Mutating a minibinder against a nucleotidyltransferase domain-containing protein

The surface this binder covered, on a nucleotidyltransferase domain-containing protein from a Deltaproteobacteria bacterium, combined hydrophobic patches, acidic side chains and a stretch of exposed backbone. Every structure and outcome we will discuss was computed, and none was measured in an experiment.

The target sequence: MLRVHPLSRCASRHRSRRCLLGCPGPGGPACRGEDSSVGEDSAPSRAVARWLARRLPALLRRYGVEAAYLFGSWARGEADRLSDIDLIVVARSRRPFVDRFRDFPELLRAPAGIELLIYTPDEFARLRRTNRFVRHVLREAKRVV

The starting binder, 70 residues long: MSRRELYREAFRELRGIFRRLRRAGFSFDEIYREMRKALRRFLRRRGSDFDEEELQRRFSEFFRKYFLNV

Modelled complex:
Amino acid sequence: MLRVHPLSRCASRHRSRRCLLGCPGPGGPACRGEDSSVGEDSAPSRAVARWLARRLPALLRRYGVEAAYLFGSWARGEADRLSDIDLIVVARSRRPFVDRFRDFPELLRAPAGIELLIYTPDEFARLRRTNRFVRHVLREAKRVV
Amino acid sequence: MSRRELYREAFRELRGIFRRLRRAGFSFDEIYREMRKALRRFLRRRGSDFDEEELQRRFSEFFRKYFLNV
């Protein structure tokens, strides 16, 4: 997984010049821009939260998915105005992995960018045992349906 | 810059990301997700508005053409 997990992003700022614990600084400060805090009161974040709480579960039930898990910044309570929605969907499909999004057009109309990982039930059962990424994100995930 | 040229530049960057992630041992689905995130970041940096459905279609076509041989 290339996304730097912002664990302890709130850690001490003095980690920047010496090999510091808590900072994932592989040659630099963590990927946190102080400018990005400007939009904390943005209405889009509230619209996304409402969509996640109301529309998303209803859509997923209508699609008949077996399960779905919200993960990432939204699941951790750390989302900001620009945060994408990270969603695992477990559903039967005869499509190749890269085309499964075509069966979920209303998810693509989310009020934010959306990262869909759509697995069949058999795939998900295997991946949750064997895939480091899936195991890691499921520790923080919130089941939607 | 034309939309076609913009995506062509983005896909050039995506190839580099693909190689690095494969070399680092990331799984197929992690690579897929990270590359799509990278595409979205690239478009945002260039100030491009994008339709999420268009982005997903172009990414799927690119990924299939260059990485799945389908």
């Amino acid at each position: 997984m290339l996304r730097v997990h912002p664990l302890s992003r709130c850690a001490s700022r003095h980690r920047s010049r010496r090999c510091l614990l808590g900072c994932p600084g592989p040659g630099g400060p963590a990927c946190r821009g102080e400018d990005s805090s400007v939009g904390e009161d943005s209405a889009p974040s509230r619209a996304v939260a409402r969509w996640l709480a109301r529309r998303l579960p209803a859509l997923l039930r209508r699609y008949g998915v077996e399960a779905a898990y919200l993960f990432g910044s939204w699941a951790r309570g750390e989302a900001d105005r620009l945060s994408d929605i990270d969603l695992i969907v477990v559903a039967r499909s005869r499509r190749p992995f890269v085309d499964r999004f075509r069966d979920f057009p209303e998810l693509l109309r989310a009020p934010a960018g959306i990262e869909l990982l759509i697995y069949t039930p058999d795939e998900f059962a295997r991946l949750r045992r064997t895939n480091r990424f899936v195991r890691h994100v499921l520790r923080e995930a919130k089941r939607v349906v | 810059m034309s939309r076609r040229e913009l995506y062509r530049e983005a896909f050039r960057e995506l190839r580099g990301i693909f190689r690095r992630l494969r070399r680092a041992g990331f799984s197929f689905d992690e690579i897929y997700r990270e590359m799509r995130k990278a595409l979205r970041r690239f478009l945002r940096r260039r100030g491009s508005d994008f339709d999420e459905e268009e982005l997903q279609r172009r990414f799927s076509e690119f990924f299939r053409k260059y990485f799945l041989n389908v």

At the outset, the binder's second helix lay across target residues F97, Y119 and F133 and the acidic group of D84, D86 and E115. Its third helix ran past the target's V98, D99, F101 and L108. Each variant was built on the best design so far, the current lead, and compared with it.

1. We began with E52→N, in the binder's third helix, where the glutamate rested against target L108 and I114. The mutation greatly improved predicted binding, and this variant became the current lead. The asparagine hydrogen-bonded to the backbone of target L108, A112 and I114, while packing against L108, G113 and I114. A short, neutral amide can both donate and accept hydrogen bonds, which probably suited this exposed backbone better than a carboxylate did.

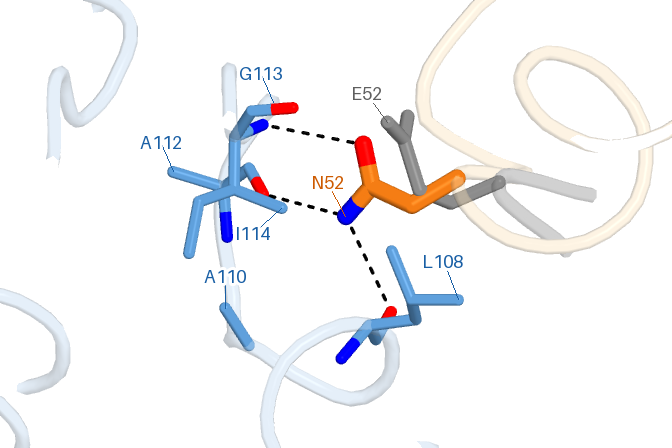
E52→N beside target L108, A112, G113 and I114, with the old side chain in gray, the new one in orange and target residues in blue. Dashes in these pictures mark polar contacts in a single prediction; a bond that most other predictions lack is treated as absent in the text.

2. F67→M replaced a phenylalanine in the third helix that had no consistent contact with the target. Next to the current lead, the variant was predicted to bind about equally well, and it was not kept. The methionine made no lasting contact either, so the exchange of one hydrophobic side chain for another presumably happened too far from the target to matter.

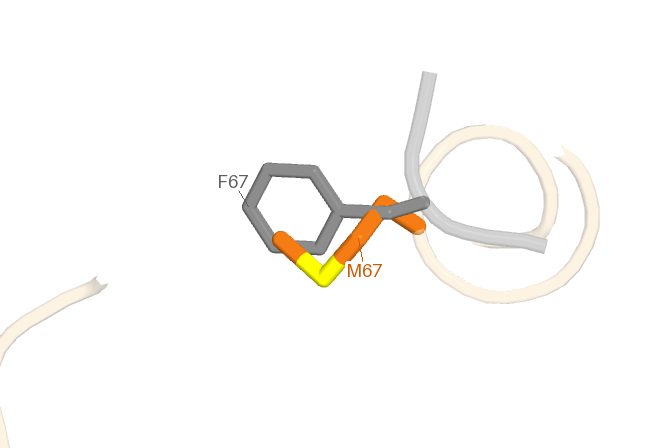
F67→M, with no target residue near enough to be drawn.

3. R40→Q altered the second helix, where the arginine formed a salt bridge with target D84 and touched G113. The modelled affinity came out behind that of the current lead. The binder shifted, and the glutamine made a hydrogen bond to D84. That neutral partner was probably a poor replacement for a long, positive side chain in such an acidic region.

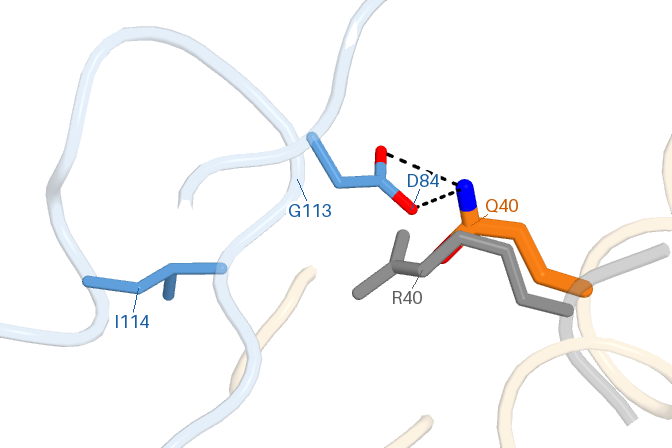
R40→Q with target D84, G113 and I114.

4. E30→I changed a second-helix glutamate that, in the current lead, had no stable partner on the target. For predicted binding, the verdict was essentially no effect, and the lead stayed. The isoleucine packed against target F133, but other contacts came and went, including the loss of those from binder S60 and F63 to target V98. An added hydrophobic contact did not amount to a net gain.

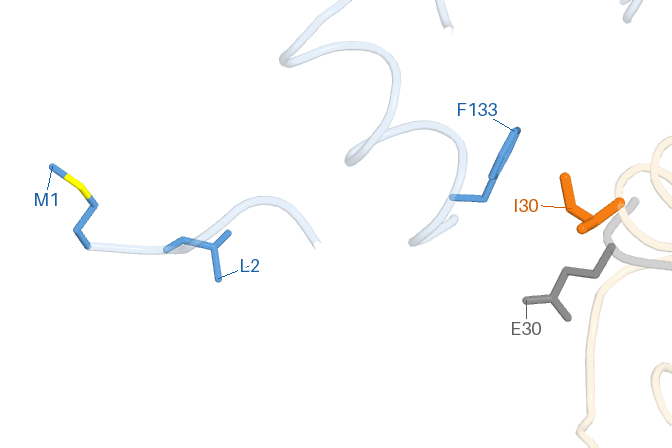
E30→I with target M1, L2 and F133.

5. Q56→L was in the third helix, where the glutamine lay against target F101. Per the model, it probably lowered affinity by a large margin. The binder could no longer be placed with confidence, so there were no new contacts to read. Leucine beside phenylalanine sounds attractive, but its branched, nonpolar end may have been hard to accommodate there.

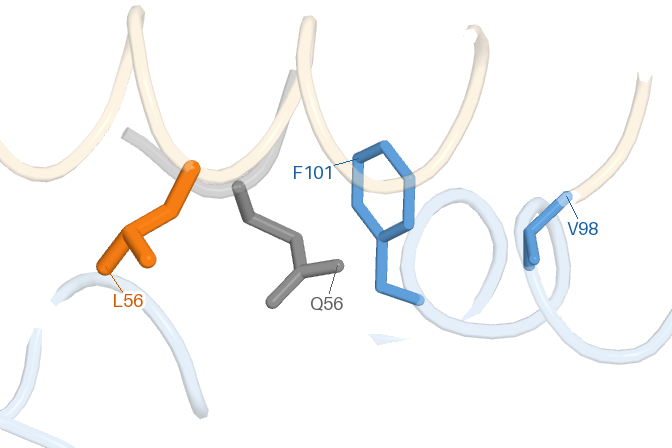
Q56→L, laid onto the earlier design's pose, with target V98 and F101.

6. R64→K exchanged a third-helix arginine that formed a salt bridge with target D99. The effect on computed binding was neutral, and the arginine was retained. Lysine preserved the bridge and packed against target V98 and D99, although it also sat near the like charge of target R102. Either positive side chain appeared able to serve D99.

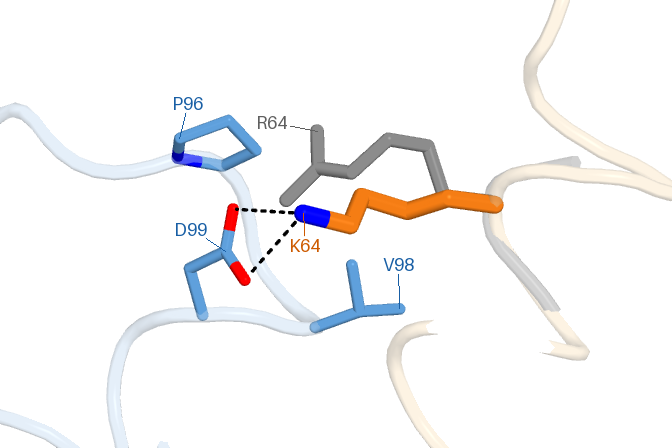
R64→K with target P96, V98 and D99.

7. D29→R reversed a charge in the second helix, where the aspartate only grazed target Y119, L127 and N131. This mutation impaired predicted binding. The arginine packed against target F97 and Y119 and formed a salt bridge with E123, but it also came close to target R100 and R126. Repulsion from those two arginines may have outweighed the new contacts.

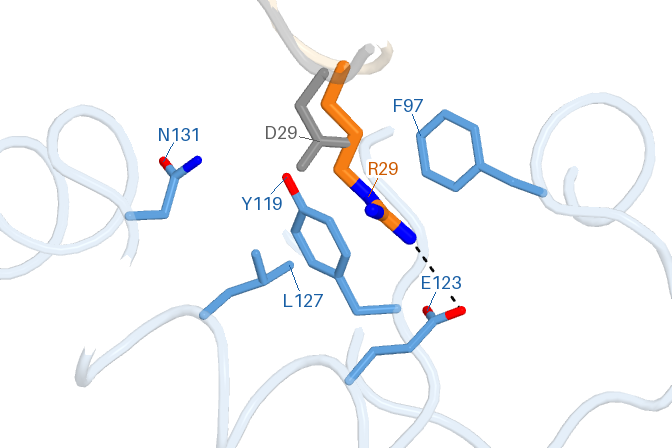
D29→R with target F97, Y119, E123, L127 and N131.

8. E30→R returned to the binder glutamate that lacked a regular target contact. Next to the current lead, this variant was predicted to bind far worse. The arginine lay against target F133, the binder moved, and binder R33 lost its own contact with F133. The rearrangement may have contributed, but these contacts do not explain so large a drop.

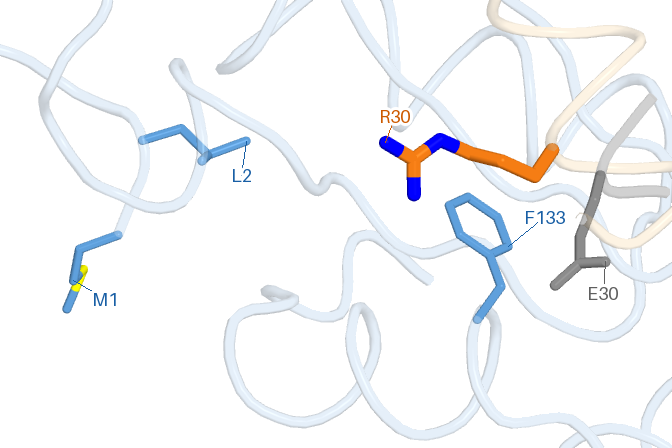
E30→R with target M1, L2 and F133.

9. R40→N again replaced the arginine that paired with target D84 and touched G113. The computed affinity, set against the current lead, came out behind. Like glutamine, asparagine offered D84 a hydrogen bond in place of the salt bridge. Two neutral amides of different lengths had now fallen short, suggesting that this position benefited from arginine's charge, its reach, or both.

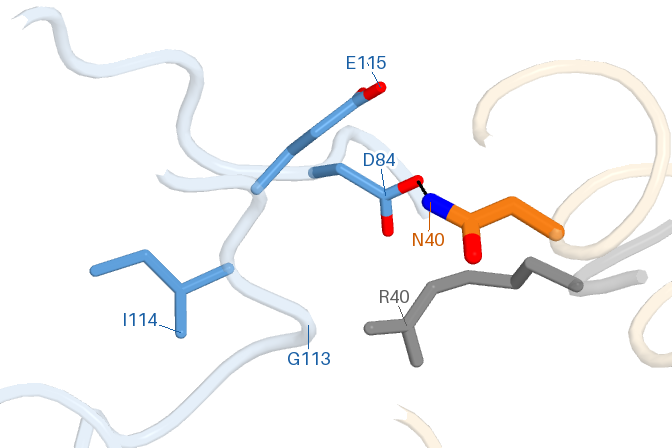
R40→N with target D84, G113, I114 and E115.

10. S60→Q lengthened a third-helix serine that hydrogen-bonded to the backbone of target V98 and packed against V98 and F101. For predicted binding, this was strongly unfavorable. The model found no reliable arrangement for the complex. The serine had sat close to the target's main chain, so a likely explanation was that glutamine needed more room than the site offered.

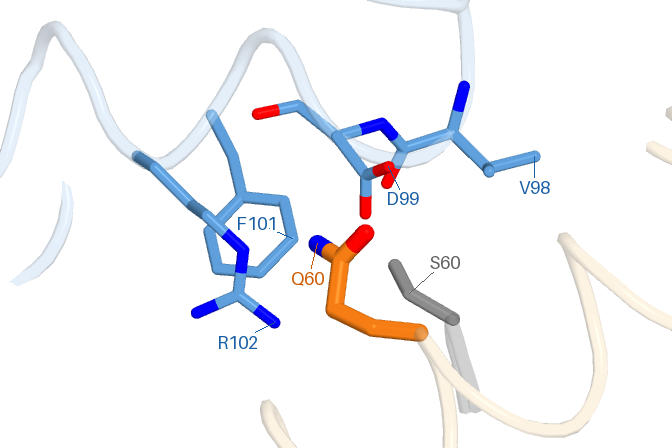
S60→Q, laid onto the earlier design's pose, with target V98, D99, F101 and R102.

11. N52→V replaced the asparagine that hydrogen-bonded to the backbone of target L108, A112 and I114. Per the model, affinity probably fell steeply, and the binder's placement became uncertain. Valine is close to asparagine in size, but its side chain cannot make hydrogen bonds, and it would presumably have left those backbone groups without a partner.

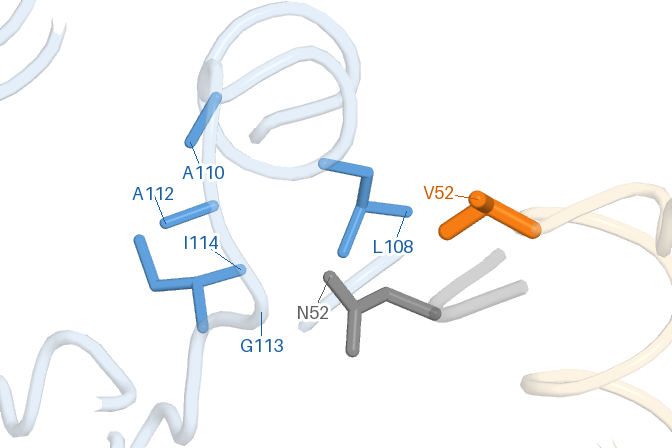
N52→V with target L108, A110, A112, G113 and I114.

12. N52→F put an aromatic ring in place of that same asparagine, which also packed against target L108, G113 and I114. The effect on modelled binding was severely detrimental, and again no trustworthy complex emerged. With a small and a large hydrophobic residue both faring badly, the site seemed to depend on polar bonds to the backbone, despite its leucine and isoleucine.

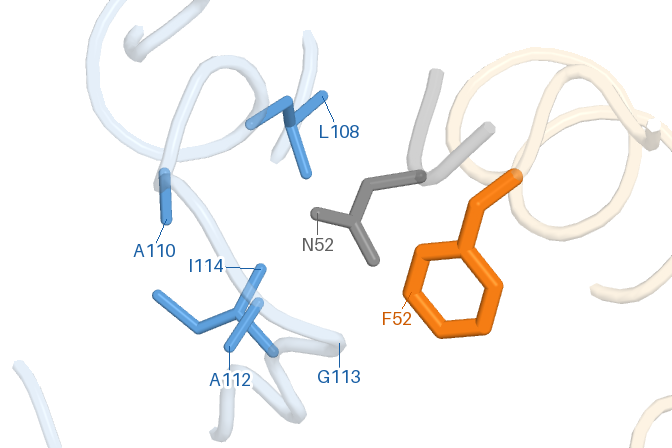
N52→F, laid onto the earlier design's pose, with target L108, A110, A112, G113 and I114.

13. Q56→S shortened the binder glutamine lying against target F101. It improved predicted binding and joined N52 in the current lead. The serine still touched F101, but the binder shifted: its S60 gained a hydrogen bond to target D99, and its D29 gained one to Y119 along with contact with F133. Two other contacts were lost, binder R33 with F133 and S60 packing with V98. Taken with the leucine result, this suggested that a small polar residue let the helix settle more comfortably.

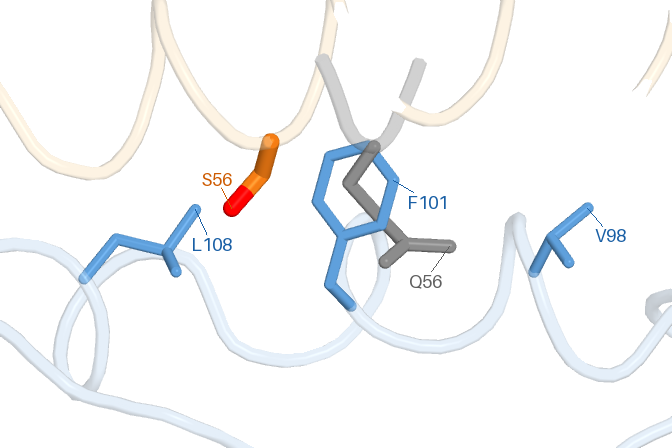
Q56→S with target V98, F101 and L108.

14. R33→Y replaced a second-helix arginine that packed against target F71 and formed a salt bridge with D86. The variant was predicted to bind better than the current lead, and took its place. Tyrosine packed against target F71, D86, E115 and F133, and hydrogen-bonded to D86. As the binder shifted, its R40 gave up the salt bridge with target D84 and gained contact with E115. Tyrosine probably suited this mixed site because its ring met two phenylalanines while its hydroxyl could still serve the aspartate.

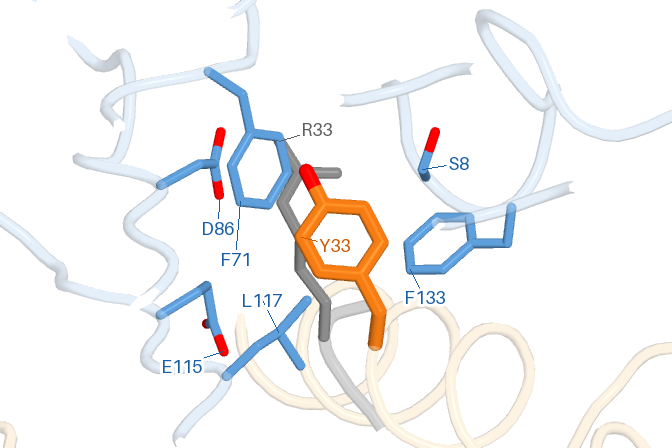
R33→Y with target F71, D86, E115, L117 and F133.

15. S60→A removed the hydroxyl from a serine that now hydrogen-bonded to target D99 and the backbone of V98, and touched F101. The modelled affinity came out about even, and serine stayed. The binder shifted, and alanine packed against V98 and F101 without either hydrogen bond. Considering the glutamine result as well, small size seemed to matter more here than the hydroxyl.

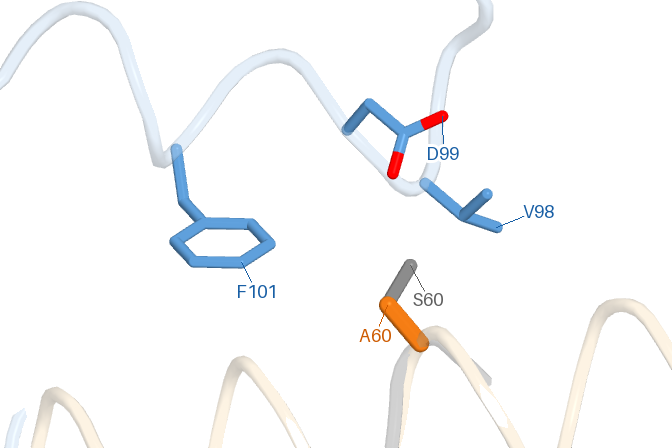
S60→A with target V98, D99 and F101.

16. E30→K reversed the charge of the glutamate, which in this lead rested against target F133. The predicted verdict was no appreciable effect, so it was not carried forward. Lysine also touched F133, while binder Y33 lost contact with target E115. Positive charge alone therefore seemed an unlikely explanation for the arginine result, although that mutation had been made on an earlier lead.

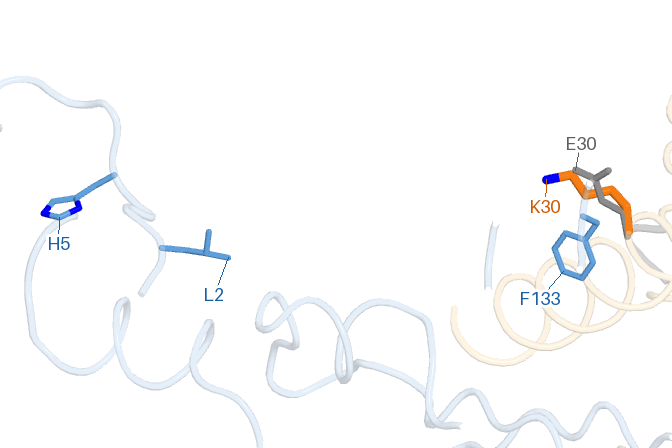
E30→K with target L2, H5 and F133.

17. R64→K was tried again, now alongside S56 and Y33, with the arginine paired with target D99 and close to target R102. Per the model, it probably did not alter affinity much, and the lead was unchanged. The binder moved, but lysine kept the D99 salt bridge and packed against V98. The two basic residues again looked interchangeable.

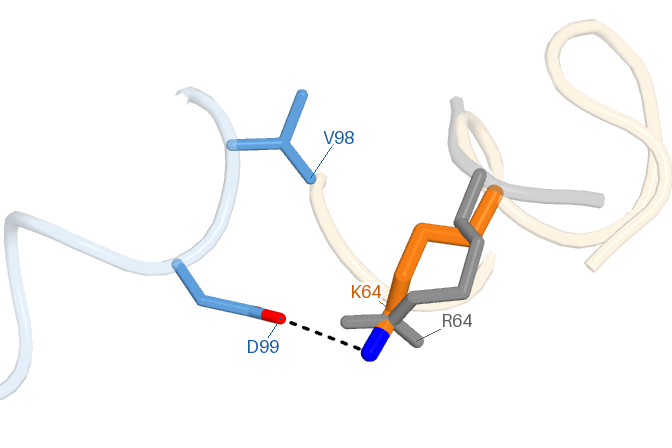
R64→K with target V98 and D99, the old binder laid onto the new pose.

18. R57→S shortened a third-helix arginine that only brushed target F101 and R102. The effect on predicted binding was neutral, and the mutation was not kept. Serine made equally faint contact with the same pair. Removing a positive charge near R102 brought no evident benefit, probably because this position was only loosely engaged.

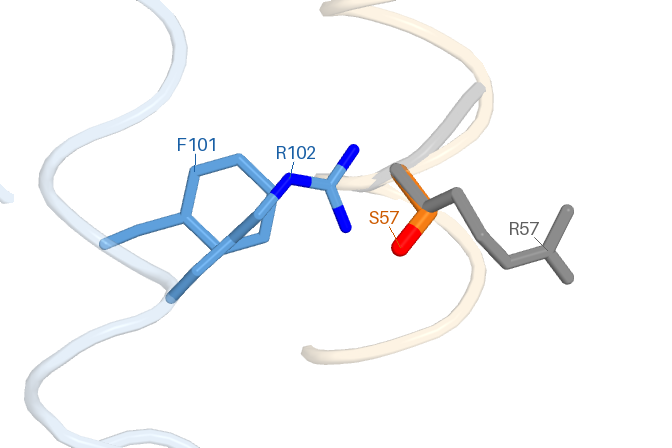
R57→S with target F101 and R102.

The best design overall carried E52→N + Q56→S + R33→Y. It was predicted to bind far better than the starting design, and its interface was modelled with confidence.

Its sequence: MSRRELYREAFRELRGIFRRLRRAGFSFDEIYYEMRKALRRFLRRRGSDFDNEELSRRFSEFFRKYFLNV

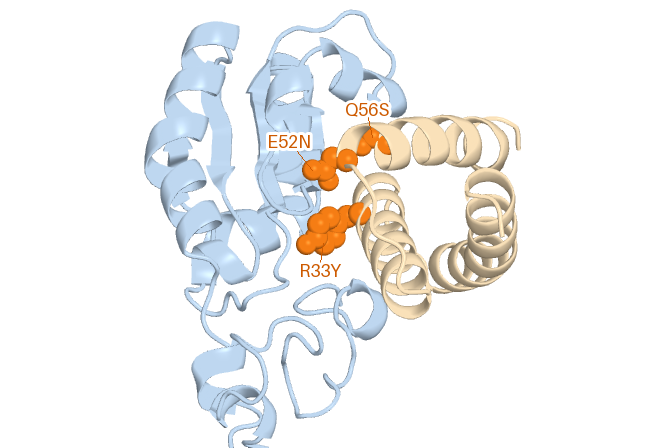
The whole final complex, with the target in pale blue, the binder in pale orange and the side chains that differ from the start as orange spheres.

So what did this target want from a binder? Along the third helix, the predictions favored asparagine at position 52, bonded to the backbone of target L108, A112 and I114. They favored small residues facing target F101: serine at 56, and serine or alanine at 60. At 64, either arginine or lysine could pair with target D99.

Along the second helix, they favored tyrosine at 33, spanning target F71, F133 and D86, and arginine at 40, which ended up paired with target E115. Aspartate at 29, hydrogen-bonded to target Y119 and N131, was preferred to arginine. In the final model, binder F28, Y32 and F63 covered the patch around target F97 and V98, while binder R36, K37 and R44 met the acidic group, though none of these was tested by mutation. Binder positions 57 and 67 tolerated the substitutions tried, and 30 accepted isoleucine or lysine.

What the predictions disfavored was hydrophobic replacement at 52, leucine at 56, a side chain as long as glutamine at 60, neutral amides at 40, and arginine at 29 or 30.